Nanobody variants against a ubiquitin-like domain-containing protein

The target was a ubiquitin-like domain-containing protein from Actinopterygii.

Target sequence: MNKSGSDSRTLVSHGLQHGSQVMVLITQAQPFQVFLKNDKGQVHTYDVTREETVSSFKQKVFNKERVPLSQQRLIYNGRQMEDGGTLSQYNVGPESTIFLELRLRGG

Starting nanobody, numbered sequentially: QVQLQESGGGLVQPGGSLRLSCAASGDISSFPLLGWYRQSPGKQRELVATITIEGSTYHVYSVKGRFTISRENAKNAWYLQMNSLKPEDTGVYYCHAVDELLERSWGQGTQVTVSS

The two are predicted to dock like this:
Amino acid sequence: MNKSGSDSRTLVSHGLQHGSQVMVLITQAQPFQVFLKNDKGQVHTYDVTREETVSSFKQKVFNKERVPLSQQRLIYNGRQMEDGGTLSQYNVGPESTIFLELRLRGG
Amino acid sequence: QVQLQESGGGLVQPGGSLRLSCAASGDISSFPLLGWYRQSPGKQRELVATITIEGSTYHVYSVKGRFTISRENAKNAWYLQMNSLKPEDTGVYYCHAVDELLERSWGQGTQVTVSS
């Protein structure tokens, strides 16, 4: 794991945060488009970035489609996407299709 | 699936311009995404640009500022305006469409050659 302190955690984390200058070069990462197939079978397109969190994406879905965040269950490549993750952690890329399932009350 | 046909490719000098057109055999007005891809010799096909049903566009970094995608639903067509062409833009350009059922269609490709 760490042959050195955490991937660095800090080094990696420091790279991320301290890489503001480096990140300026690479955070010019362009938005790209993904599809959301909603619970009604309709397809909508969203502009996203790799660093975007799942929770931020859910907010975009609420803004466009009015599905409350608490009801959103997002599936990509057979995996449920958790709020704490980023789109890149799930390998979401250009033209990826994400599926929306509703979390209905009580099971 | 709709059938797609590109036109507008050709030979052009560096710095020149070309406009590619894609004609679809059917109504594209409900298609969530239309695009252009290209394939250089010896390389895999790569995305160049896309445009959504709402008109939002995406261009890969290497062409941003030089290429512009547009769509004209009334003519069942979309376009790639290519300005300031460079030799590295040489390749076969394919139009691509994703319909409302997420079925994908591809054109046959049109050759673009940029050489001095």

All structures and outcomes below were computed, and none was tested experimentally.

1. Leu102Val, in CDR3, was expected to weaken binding. Leu102 had rested against Phe35, Val43 and Thr97 on the target's strands, whereas the variant could not be placed reliably. Valine is shorter and branches nearer the backbone, so it probably could not span this largely nonpolar patch. The starting design remained the running best.

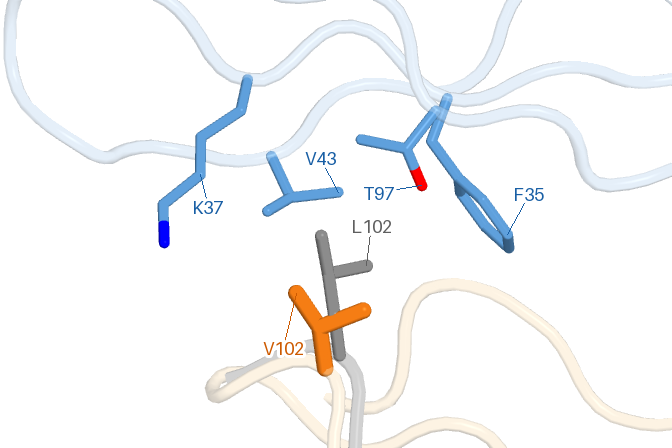
Leu102Val overlaid on the earlier pose, with the old side chain gray, the new one orange and target Phe35, Val43 and Thr97 blue. Only one of the repeated predictions is pictured each time, with dashes for its possible hydrogen bonds; the text follows the consensus of the predictions, so the two can differ.

2. With Tyr58Met installed in CDR2, the nanobody was predicted to be a far superior binder. Tyr58 had lain against target Gln30, Pro31 and Phe32. Methionine only grazed Gln30, Pro31 and Gln33, but the backbone of binder Tyr61 gained a hydrogen bond to target Gln30. A slimmer, flexible side chain may have let the neighboring framework settle against this target loop. The variant became the running best.

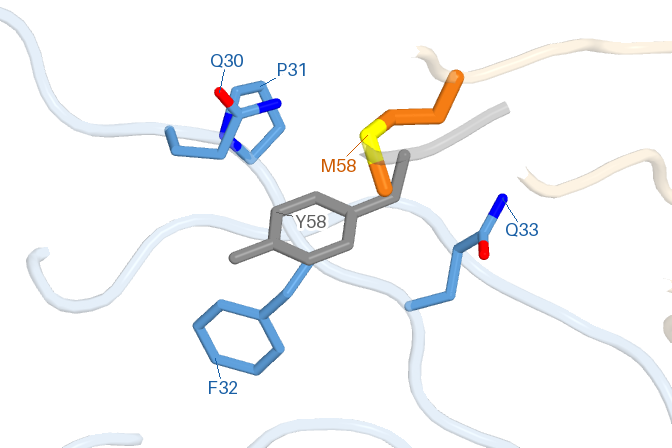
Tyr58Met beside target Gln30, Pro31, Phe32 and Gln33.

3. The Leu33Phe/Leu102Phe variant looked, in the predictions, like a much worse binder than the running best. Both leucines had touched target Phe35, with Leu33 of CDR1 also meeting Glu95. No dependable pose emerged. Two added rings may have crowded Phe35, but neither edit could be blamed individually, and both were dropped.

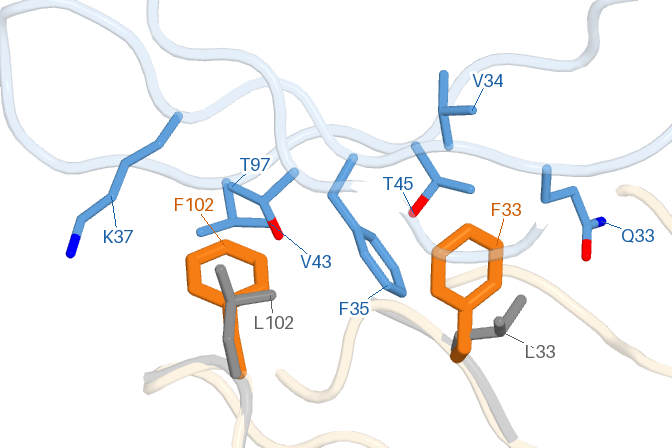
Leu33Phe/Leu102Phe overlaid on the earlier pose, near target Gln33, Phe35, Val43 and Thr97.

4. Ser30Lys/Met58Asn was expected to weaken binding. Binder position 30, in CDR1, made no lasting contact with either side chain. Asn58 replaced methionine's light touch with hydrogen bonds to target Gln30 and the backbone of Pro31. Such bonds may barely repay the cost of stripping water from polar groups, although a contribution from the lysine could not be excluded. Neither edit was kept.

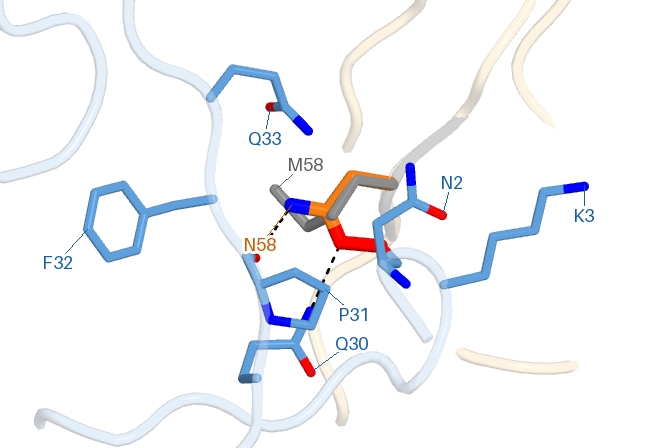
Met58Asn near target Gln30, Pro31 and Gln33, with the old binder overlaid on the new pose.

5. With Leu33Tyr/Glu54Lys installed, the nanobody was modelled as a far inferior binder. Leu33 had contacted target Phe35 and Glu95, and Glu54 of CDR2 had formed a salt bridge with Lys64 on a target helix. The variant had no well-defined pose. Setting one lysine opposite another was plausibly repulsive, but the bulkier, more polar tyrosine could also have been responsible. Both edits were discarded.

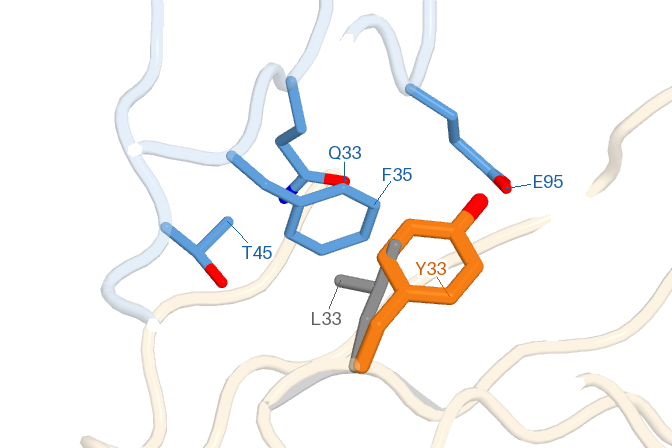
Leu33Tyr overlaid on the earlier pose, near target Gln33, Phe35 and Glu95.

6. The Leu33Ser variant looked like a much worse binder than the running best, as computed. The model no longer settled on a binding position. Small, polar serine presumably could not replace the hydrocarbon surface that leucine had offered target Phe35. Leucine was retained.

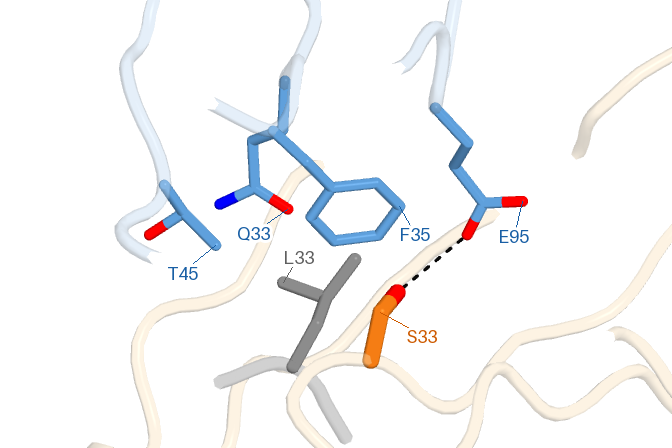
Leu33Ser with target Gln33, Phe35 and Glu95.

7. Thr50Lys, in CDR2, was expected to weaken binding greatly. Thr50 had been hydrogen bonded to target Gln33, and the lysine variant gave no trustworthy complex. A long, charged side chain may have been hard to bury there, even with target Glu95 nearby. The running best was unchanged.

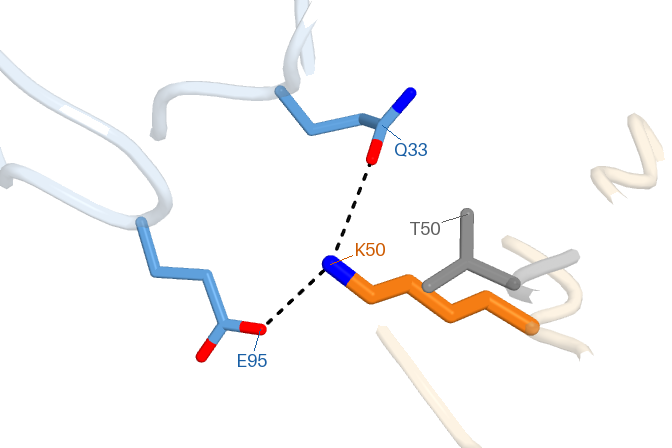
Thr50Lys with target Gln33 and Glu95.

8. With Leu33Phe/Thr50Tyr installed, the nanobody was predicted to be a superior binder. Phe33 lay against target Gln33 and Phe35, giving up leucine's contact with Glu95. Tyr50 exchanged threonine's hydrogen bond for packing against target Gln33 and Thr45. Binder Tyr37 switched its hydrogen bond from target Glu95 to Gln33, and binder Pro32 left Phe35. Binder Glu54 and Tyr61 gained packing against target Lys64 and Pro31, respectively. The two rings probably covered the strand surface more fully while Tyr37 satisfied the glutamine's amide, but this variant did not separate their contributions. Both edits entered the running best.

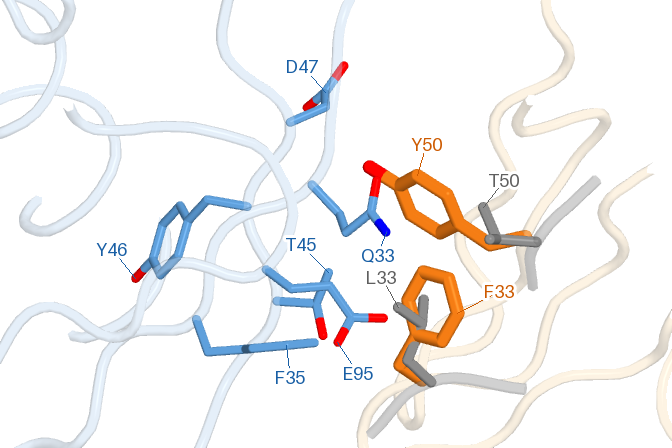
Leu33Phe/Thr50Tyr with target Gln33, Phe35, Thr45 and Glu95.

9. The Met58Tyr variant looked, in the predictions, like a worse binder than the running best. Met58 had only brushed target Pro31 and Asp47. Tyrosine pressed against Pro31, but the pose moved, and binder Tyr61 lost its backbone hydrogen bond to target Gln30 and its packing against Gln30 and Pro31. As in variant 2, a ring at position 58 appeared to hold the framework away from this loop. Methionine stayed.

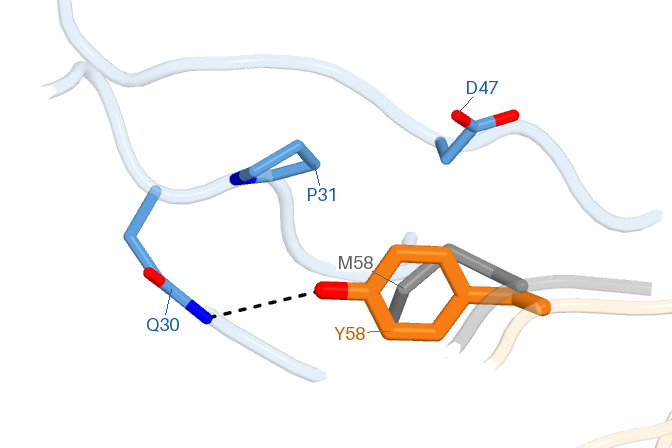
Met58Tyr beside target Gln30, Pro31 and Asp47.

10. Pro32Gly, in CDR1, was expected to weaken binding greatly. Glycine preserved the backbone hydrogen bond to target Thr45 but lacked proline's contact with Val43. Binder Thr52 also parted from target Thr45, and binder Leu102 from Phe35. New hydrogen bonds, from binder Tyr37 to target Glu95 and from the binder's Glu100 backbone to target Lys37, did not compensate, nor did binder Glu54 meeting target His44. Proline probably supplied both a nonpolar surface and a stiffer loop, and it was kept.

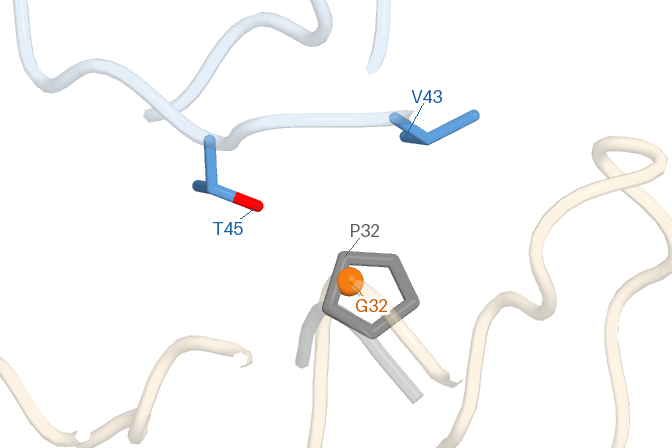
Pro32Gly beside target Val43 and Thr45.

11. With Phe33Leu installed, the nanobody was modelled as a far inferior binder. Phe33 had covered target Gln33 and Phe35, and the leucine variant could not be positioned with confidence. Leucine had supported a pose alongside Thr50, so the arrangement containing Tyr50 seemed to depend on the larger, flat ring. The edit was dropped.

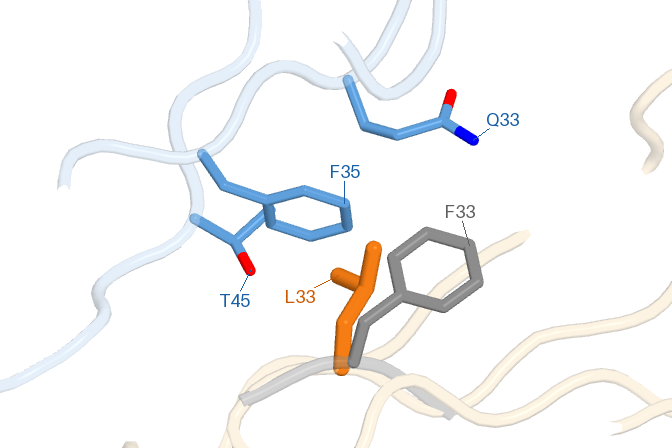
Phe33Leu overlaid on the earlier pose, near target Gln33, Phe35 and Thr45.

12. The Phe33Leu/Glu100Tyr variant looked like a much worse binder than the running best, as computed. Leu33 contacted target Gln33, Phe35 and Glu95, while Tyr100 in CDR3 only skimmed Val43, as glutamate had. Binder Tyr50, Glu54 and Tyr61 lost their packing against target Thr45, Lys64 and Pro31, respectively. All three contacts had arrived in variant 8, suggesting that Phe33 helped seat the wider interface. Neither edit was retained.

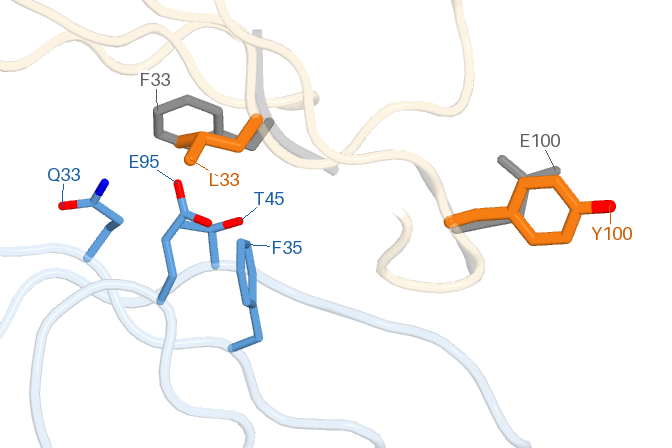
Phe33Leu/Glu100Tyr, with target Gln33, Phe35, Thr45 and Glu95 shown.

13. Phe33Tyr was expected to weaken binding greatly. Although it added only a hydroxyl to the ring lying on target Gln33 and Phe35, no reliable pose remained. The hydroxyl may have lacked room or a hydrogen-bonding partner against the strands. Phenylalanine was kept.

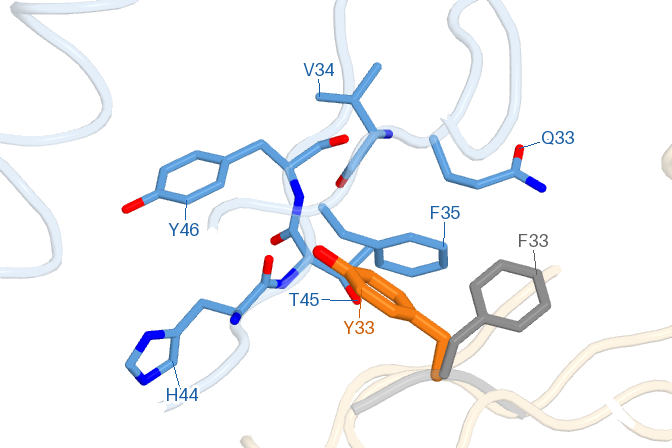
Phe33Tyr overlaid on the earlier pose, near target Gln33, Phe35 and Thr45.

14. With Phe33Leu/Thr57Phe installed, the nanobody was predicted to be a far inferior binder. Thr57 of CDR2 had made no persistent contact, and the variant's placement was uncertain. Losing the ring against target Gln33 and Phe35 had been enough to do this in variant 11, and Phe57 offered no evident rescue. Both edits were discarded.

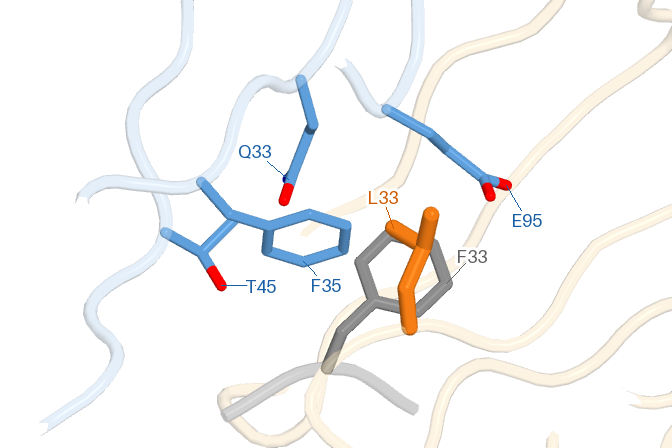
Phe33Leu with target Gln33, Phe35, Thr45 and Glu95.

15. The Phe33Leu/Met58Tyr variant looked, in the predictions, like a much worse binder than the running best. It removed the ring from target Phe35 and restored bulk beside target Pro31, and it yielded no convincing pose. Each edit had been unfavorable alone, and the pair was not carried forward.

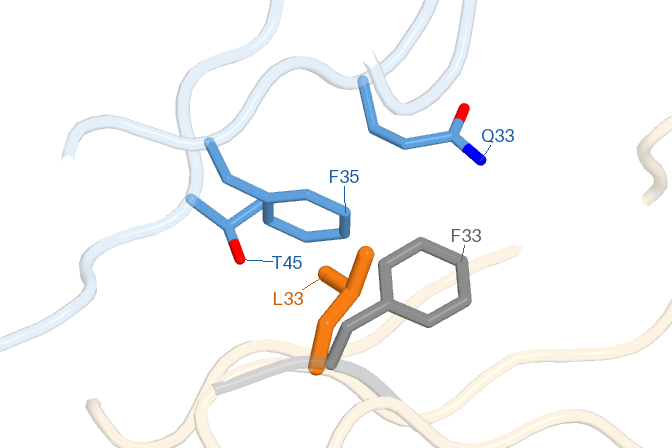
Phe33Leu overlaid on the earlier pose, near target Gln33, Phe35 and Thr45.

16. Tyr50Thr/Met58Tyr was expected to weaken binding greatly. Tyr50 had covered target Gln33 and Thr45, and this variant had no dependable pose. Met58Tyr alone had caused a smaller decline and retained a pose, suggesting that Tyr50 also mattered, at least when position 58 was tyrosine. The running best stood.

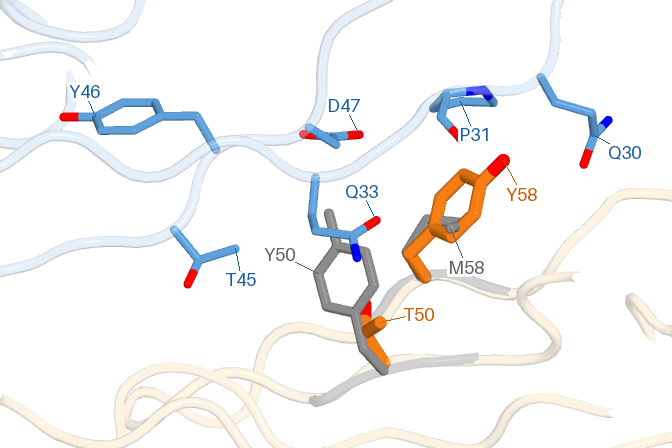
Tyr50Thr/Met58Tyr overlaid on the earlier pose, near target Pro31, Gln33, Thr45 and Asp47.

17. With Phe33Asn/Val98Glu installed, the nanobody was modelled as a far inferior binder. Phe33 and Val98 of CDR3 had both lain against target Phe35, and no reliable complex was obtained without them. An amide and a carboxylate were probably poor partners for that ring, though their separate effects were unresolved. Neither edit was kept.

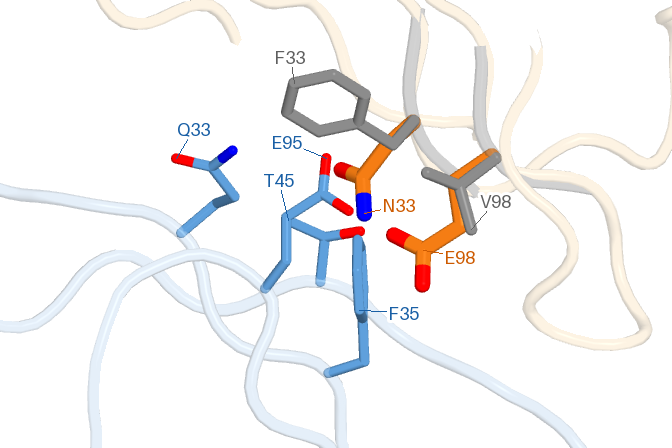
Phe33Asn/Val98Glu overlaid on the earlier pose, near target Gln33, Phe35 and Glu95.

The best design overall was variant 8, carrying Leu33Phe/Thr50Tyr/Tyr58Met. It was predicted to bind far better than the starting nanobody, with moderate confidence in the modelled interface.

Final sequence: QVQLQESGGGLVQPGGSLRLSCAASGDISSFPFLGWYRQSPGKQRELVAYITIEGSTMHVYSVKGRFTISRENAKNAWYLQMNSLKPEDTGVYYCHAVDELLERSWGQGTQVTVSS

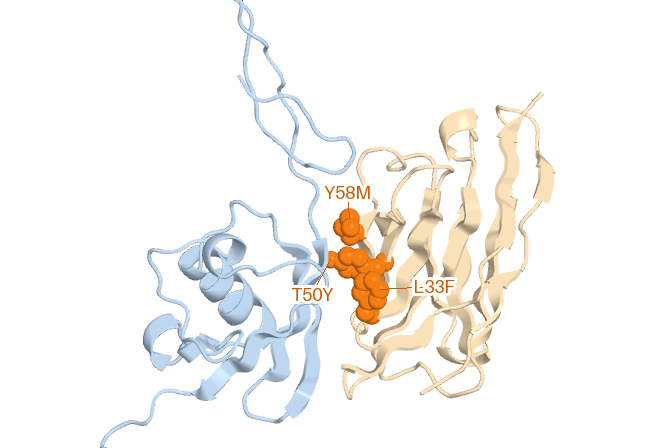
The final complex, with the target pale blue, the binder pale orange and the side chains that differ from the start as orange spheres.

The predictions favored nonpolar and aromatic cover for the target's strands at Gln33, Phe35, Val43 and Thr45. On the binder, this meant phenylalanine at 33 paired with tyrosine at 50, rigid proline at 32 and leucine at 102, with Val98 also against target Phe35. At 58, flexible methionine was preferred, apparently because it let binder Tyr61 reach target Gln30 and Pro31. Polar contacts completed the interface: binder Tyr37 with target Gln33, binder Glu54 with target Lys64, and binder His96 and Arg104 with target Glu95. None of these was tested by a single edit.

The predictions disfavored serine or tyrosine at binder position 33, leucine there once Tyr50 was present, glycine at 32, lysine at 50, tyrosine at 58 and valine at 102. Reversing the charge at 54, adding a charge at 98, placing asparagine at 33 or 58 and enlarging 102 fared poorly only in paired edits, so those warnings were less certain.